# A helical minibinder against pyridoxamine 5'-phosphate oxidase

Target, pyridoxamine 5'-phosphate oxidase from Actinomycetes: MSRRVLEHLEVADCLQLLGSVSLGRVVYTEKALPAIRPVNHVLDGDAVVIRSHLDGGLATAVGSGRGMVVAYEADDIDPVEQLGWSVVVTGVAHLVADSREVARFEILLRPWVDIAMDCVIRVEPRLVTGYRLVDPGVVSRR

Starting binder, 63 residues: MTKEEQAEMLLRFIYKARFERLKEKFGGDGDDNEEFFKEFKEDNNKQIKEQAKQFKKIILEDN

This is the structural model for those sequences.
């Protein structure tokens, strides 16, 4: 019987794994309460880049120009094998204002629904943590 | 609400959301998964506390 082992990941491994998927969830403060949204992302260097509706609480807060504290999580865990990983990024979100960068990210972050009222938000990481679920019977390492 | 309180609230929320999503994927915690989820919950609580403390330090340095 295999026993899953929870292995903490180095920051570089976390970022590599985060870049290997395109779906995650952002948590932010809206009117003093937490709000959570599934979003698609790409990495640009170490930063998480997402698309958001202009009229959402995240877009409004980020548009103030001071940046907003957010948390972001993505994972890839097989429910049958019960192996995989999860990464949490805590950082500061800013609106991407450069029209060339907006156009570039809009191509990379094609939405599920073609909605014209979008903005592009960049999360600069401050803390990056993650876990891998490993089977100790295959390879023993830390 | 202070920045530290915001960070801790966001961390508690995202860690709880992850815990519940993983528990749902595994079909609950009523079989061989019970010890794993107990350990996972304890580790999540430790991480929330440590990260909130680290984030407070980072916010103070950004002033």
């Amino acid at each position: 019987m295999s026993r899953r082992v929870l292995e903490h990941l180095e920051v570089a491994d976390c970022l590599q794994l985060l870049g290997s998927v395109s779906l995650g969830r952002v948590v932010y403060t809206e009117k003093a309460l937490p709000a959570i949204r599934p979003v698609n992302h790409v990495l640009d260097g170490d930063a998480v880049v997402i698309r958001s509706h202009l009229d959402g609480g995240l877009a409004t807060a980020v548009g103030s120009g001071r940046g907003m504290v957010v948390a972001y999580e993505a994972d890839d865990i097989d429910p049958v094998e019960q192996l995989g990983w999860s990464v949490v990024v805590t950082g500061v979100a800013h609106l991407v204002a450069d029209s060339r960068e907006v156009a570039r990210f809009e191509i990379l972050l094609r939405p599920w629904v073609d909605i014209a009222m979008d903005c592009v938000i960049r999360v600069e990481p401050r803390l990056v943590t993650g876990y891998r679920l490993v089977d100790p019977g295959v390879v023993s390492r830390r | 609400m202070t920045k530290e309180e915001q960070a801790e609230m966001l961390l508690r929320f995202i860690y709880k959301a992850r815990f519940e999503r993983l528990k749902e994927k595994f079909g609950g915690d009523g079989d061989d998964n019970e010890e794993f989820f107990k350990e996972f919950k304890e580790d999540n609580n430790k991480q929330i506390k440590e990260q909130a403390k680290q984030f407070k330090k980072i916010i103070l340095e950004d002033n």

The site lay mostly on the target's β-strands. Binder helix 1 crossed a nonpolar patch (target V27, P34, V69, A71 and V88) and reached the target's acidic E73 and D75. Helix 2 covered target L6, H8, R126, L127, T129 and Y131.

All structures and outcomes here were predicted by a model, not measured in experiments. Each step made substitutions in the reference, the best binder up to that point.

## The two helices on the sheet

Step 1 combined Y15L, L22I and F26Q. Y15 had touched target V88 and hydrogen-bonded to T129, while the other two lay against target I77, F26 also reaching Q82. In the prediction, the variant performed far worse than the reference. It could not be placed reliably, so no contacts explained the loss.

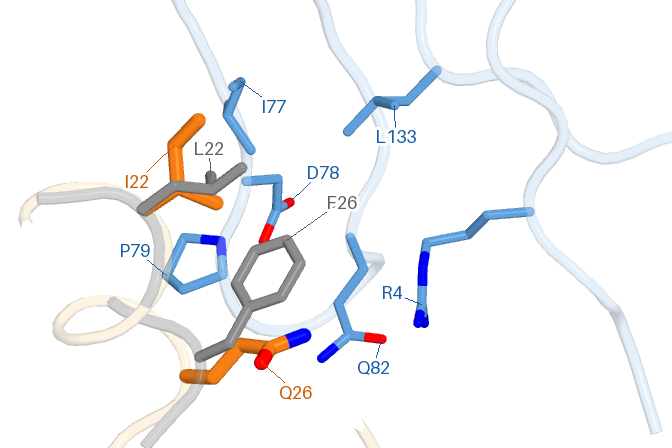
F26Q and L22I overlaid on the reference pose near target I77 and Q82, with old side chains gray, new ones orange and target residues blue. The close-ups each come from a single predicted structure, whose polar contacts are dashed; only those that persist from model to model count as bonds in the text.

Step 2, A17L, enlarged an alanine that grazed target I36. With this substitution, the modelled interaction was disfavoured. Leucine packed against I36, and contacts appeared elsewhere too, which left the decline unexplained.

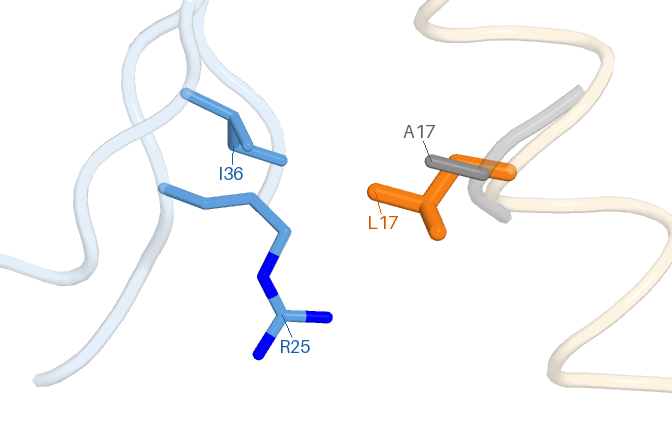
A17L beside target R25 and I36.

Step 3, N33T, replaced an asparagine hydrogen-bonded to target R4. It amounted to a neutral change in predicted binding and was not kept. Threonine made no lasting contact, but binder E39 gained a salt bridge to target R3, perhaps in compensation.

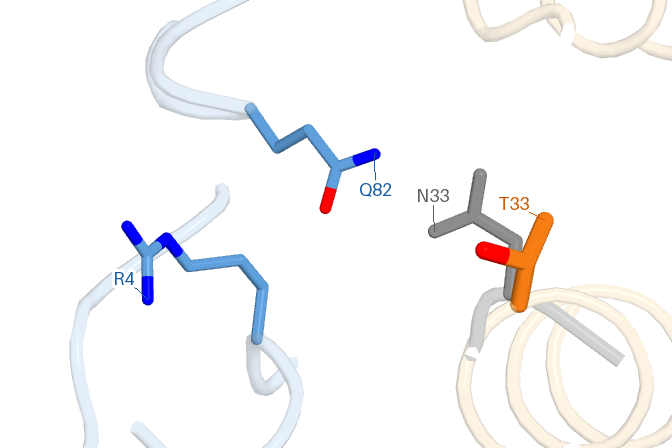
N33T near target R4 and Q82.

## Helix 1 around target V27 and E73

Step 4, I14A, shortened a side chain resting on target V27, A71, Y72 and E73. It weakened predicted binding. Alanine reached only V27, probably leaving the patch underfilled.

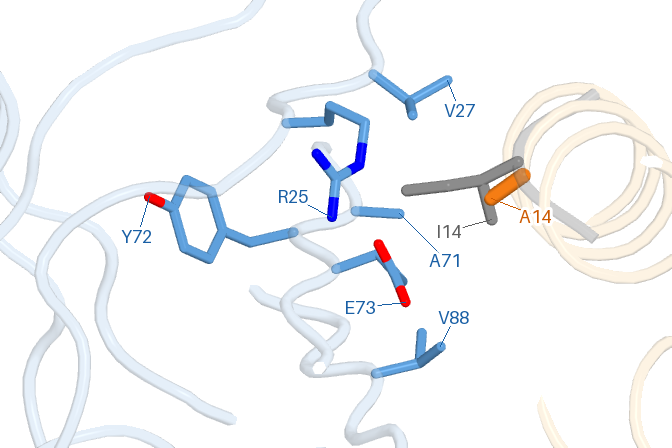
I14A among target V27, A71, Y72 and E73.

Step 5 put I14Y at the same position, alongside D32Y and D62M. D32 had brushed target M1 and R4, and D62 had formed a salt bridge with target R126. The set was expected to lower affinity sharply. No dependable pose emerged. Tyrosine may have been too bulky, though its effect was not isolated.

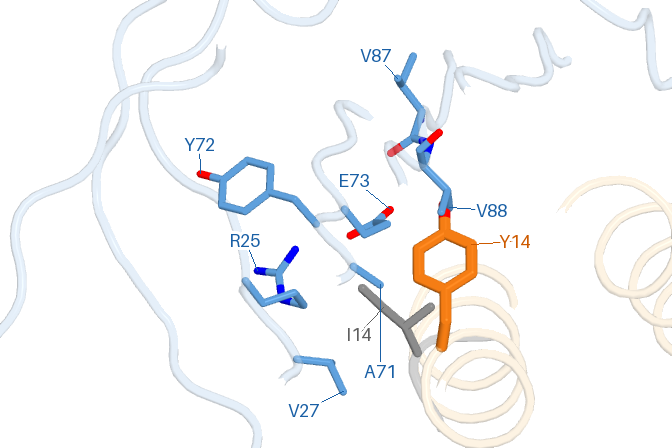
I14Y overlaid on the reference pose near target V27, A71, E73 and V88.

Step 6, F13Y, added a hydroxyl to a ring lying on target V27, P34 and I36. According to the prediction, the variant bound about as well as the reference, which was retained. Tyrosine kept the same partners, suggesting that the hydroxyl mattered little.

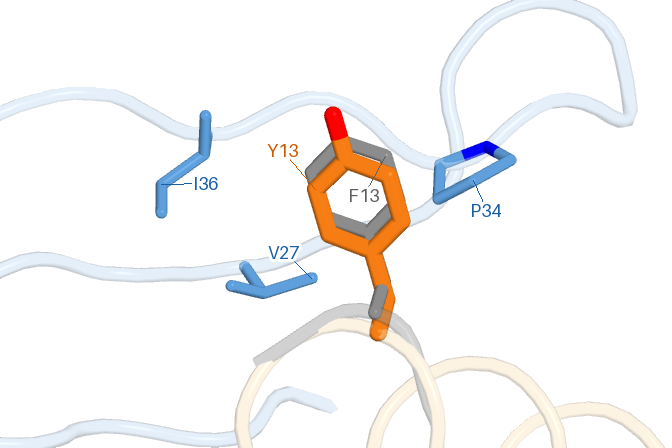
F13Y against target V27, P34 and I36.

Step 7 removed that ring with F13A and added R18H, F26L and D43H. R18 had touched target E73 and Y131 and hydrogen-bonded to S86, F26 had met target I77 and Q82, and D43 had hydrogen-bonded to target H8. Against the target, the modelled variant performed worse than the reference. A13 kept only target P34, L26 shifted to target P79 and Q82, and H43 traded the bond for packing on target L6. H18 hydrogen-bonded to target E73, D75 and Y131, apparently without offsetting the combined losses.

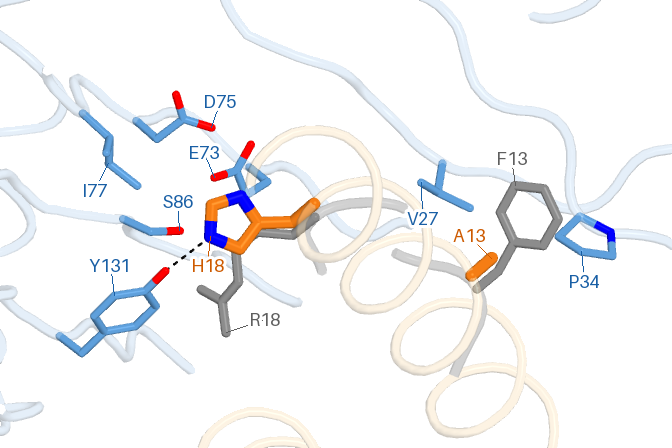
R18H and F13A with target P34, E73, D75, S86 and Y131.

Step 8 joined Y15Q, R21Q, F26S and Q47L. The two rings had covered target V88, I77 and Q82, R21 had formed salt bridges with target E73 and D75, and Q47 had skimmed target H8 and T129. Under these changes, the computed interaction was strongly disfavoured. The binder's placement became uncertain, plausibly because aromatic packing and charge pairing were removed together.

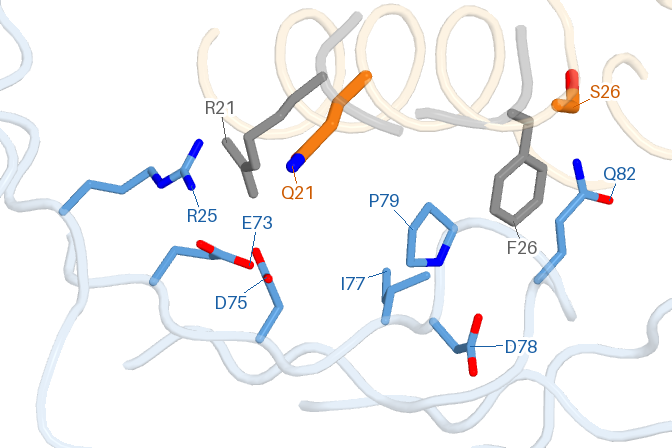
F26S and R21Q near target E73, D75, I77 and Q82.

Step 9, I14L, exchanged the isoleucine on target V27, A71, Y72 and E73 for its isomer. This was an upgrade to predicted binding, and the variant became the reference. Leucine gave up target Y72 and gained V88. Branching farther from the backbone probably fitted the patch better, and leucine also tends to suit a helix.

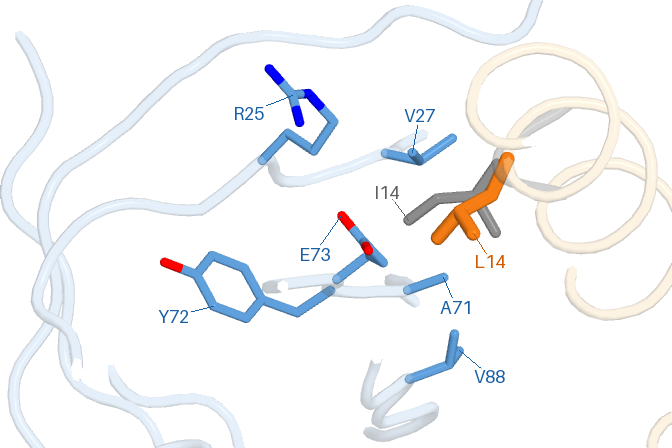
I14L among target V27, A71, Y72, E73 and V88.

## The flanks at target I77 and L127

Step 10 combined M9Y, R18S, F40I and I58Y. On the target, M9 had touched T29 and P34; R18 had met E73, S86 and Y131; F40 had covered L6 and Y131; and I58 had rested on R126. The set greatly weakened predicted binding. S18 hydrogen-bonded to target E73, and Y58 to the backbone of target R126. However, Y9 kept only target P34, I40 scarcely reached the surface, and binder K3 and L10 lost contacts. Diminished packing probably outweighed the new bonds.

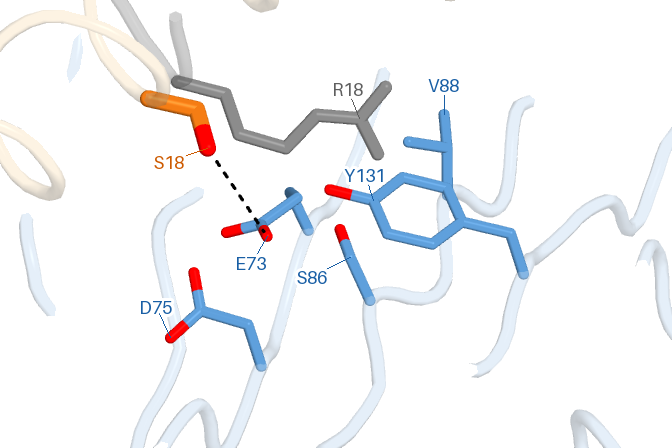
R18S near target E73, S86 and Y131.

Step 11 made F26Y, D43Q and Q54F. F26 had lain on target I77, P79 and Q82, D43 on target L6 and H8, and Q54 on target L127. Together they were expected to lower affinity severely. With no trustworthy pose, the cause remained unresolved.

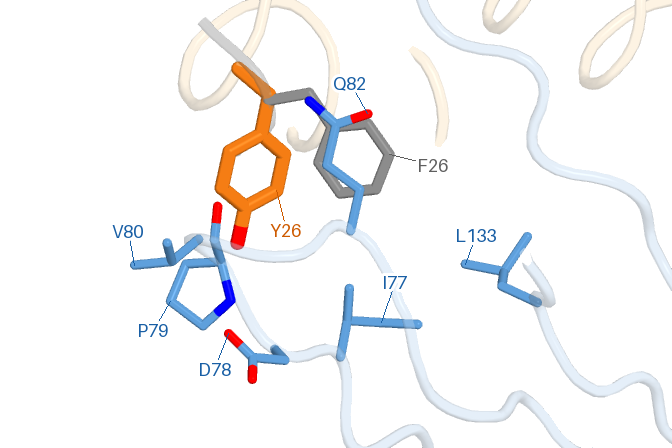
F26Y beside target I77, P79 and Q82.

Step 12 introduced L22M, E34K, Q54K and D62E. L22 had touched target I77, Q54 target L127 and D62 target R126, while E34 had no regular partner. According to the prediction, the variant bound better than the reference, and it took over that role. The partners stayed the same, but E62 added packing to its salt bridge with target R126. Glutamate's longer reach may have helped, as may the more positive net charge, but no substitution could be credited alone.

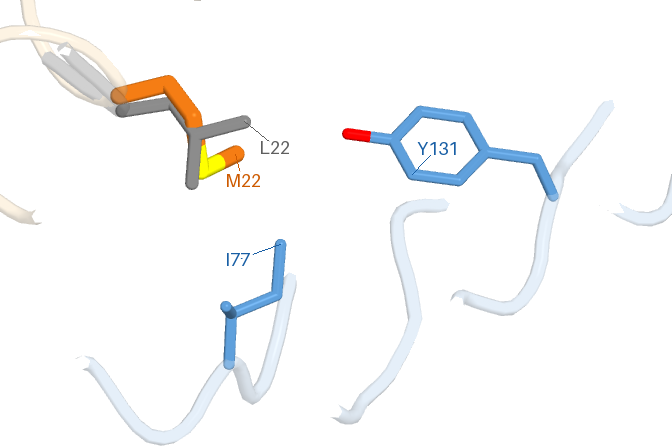
L22M near target I77 and Y131.

## The nonpolar surface from target P34 to T90

Step 13, A7L, extended an alanine that only just reached target V69 and T90. The variant performed on par with the reference in the prediction and was set aside. Leucine packed on both residues, but binder M9 lost target T29 and binder F55 lost target L127, possibly cancelling the gain.

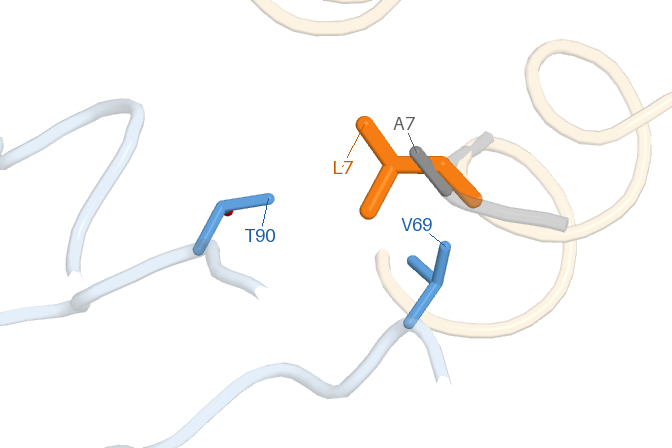
A7L against target V69 and T90.

Step 14 combined L14S, Y15M and N33E. L14 had covered target V27, A71, E73 and V88, Y15 had shared V88, and N33 had brushed target Q82. The modelled interaction was heavily disfavoured. No reliable placement was found. A small polar serine on the nonpolar patch was a plausible cause, consistent with I14A, though the other changes could have contributed.

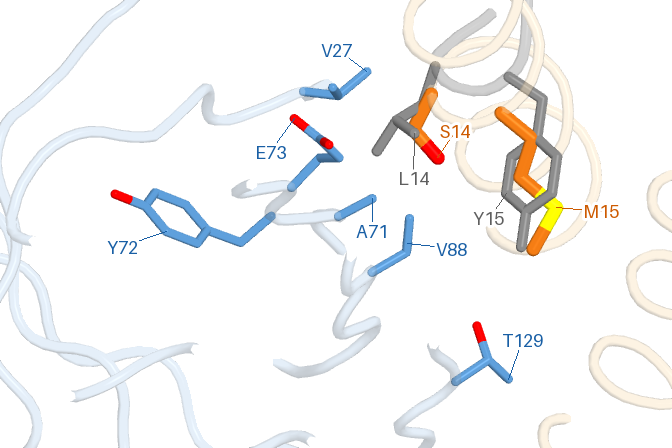
L14S and Y15M near target V27, A71, V88 and T129.

Step 15, F13I, replaced the ring that now rested on target P34 and I36. It was a downgrade to predicted binding. Isoleucine touched target V27 and P34, while binder M22 gained a contact and binder M9, L10 and F26 lost some. Its β-branched shape may have disturbed the seating of helix 1.

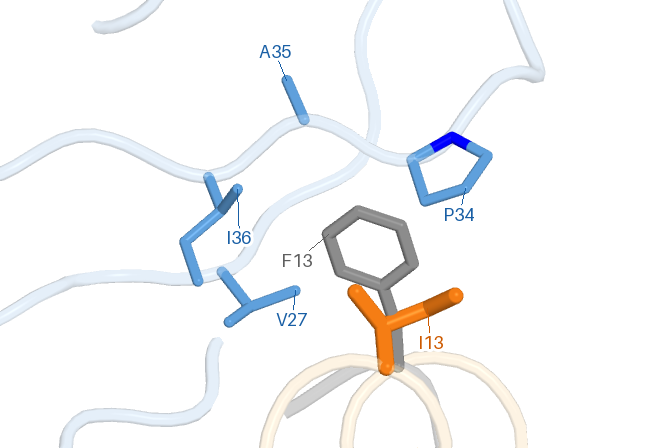
F13I beside target V27, P34 and I36.

Step 16 brought together A17S, R18H, D43H and Q51L. On the target, A17 had grazed I36; R18 had met E73, S86 and Y131; D43 had engaged L6 and H8; and Q51 had touched L127 and T129. The set weakened computed binding. S17 and L51 kept the old contacts. H18 hydrogen-bonded to target S86 and Y131 but lacked arginine's packing, and H43 touched target L6 and H8 without the hydrogen bond. Both histidines had also appeared in step 7, casting suspicion on the pair without separating them.

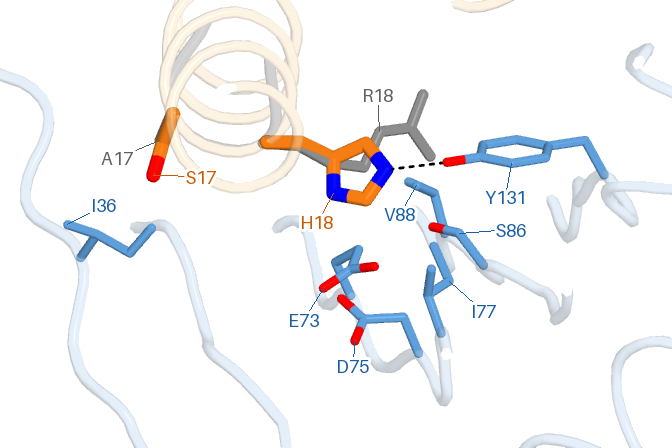
R18H and A17S with target I36, E73, S86 and Y131.

Step 17 made F13A, F40L and Q51I. F13 had lain on target P34 and I36, F40 on target L6 and Y131, and Q51 on target L127 and T129. These substitutions were expected to raise affinity, and were kept. A13 retained only target P34 and L40 only target Y131, whereas I51 added target T90. Elsewhere, binder F36 gained target R4 and binder F55 lost target L127. Isoleucine may have suited the threonine methyl groups, although its share was not isolated. The ring at position 13 was evidently dispensable in this setting.

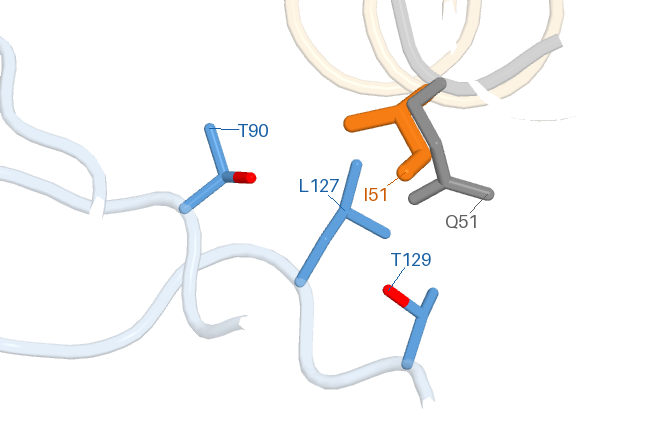
Q51I beside target T90, L127 and T129.

## What the site favoured

The best design came from step 17 and was predicted to bind far better than the start. It carried F13A, I14L, L22M, E34K, F40L, Q51I, Q54K and D62E.

Final binder: MTKEEQAEMLLRALYKARFERMKEKFGGDGDDNKEFFKELKEDNNKQIKEIAKKFKKIILEEN

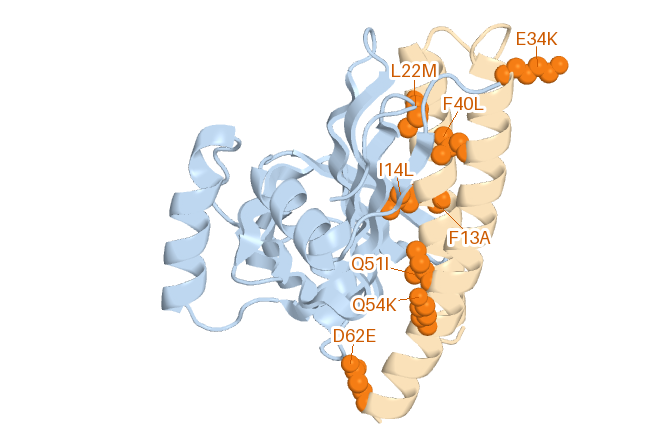
The final complex, with the target pale blue, the binder pale orange and side chains that differ from the start as orange spheres.

The predictions favoured a nonpolar face on helix 1, with binder M9, L10 and L14 covering target V27, P34, V69 and A71. The clearest preference was at position 14, where leucine surpassed isoleucine and alanine fell short. The favoured designs also kept Y15 on target V88, F26 on target I77, R18 and R21 by the target's acidic pair, and D43 bonded to target H8. Every variant altering these fared worse, although each carried several substitutions.

Along helix 2, the predictions favoured a combination of aliphatic residues at 40 and 51, nonpolar F55 and I58, and glutamate at 62 facing target R126. They argued against isoleucine at 13, leucine at 17, and giving up established packing for new hydrogen bonds. Enlarging a lightly touching alanine added contacts without improving predicted binding, so fit appeared to matter more than bulk.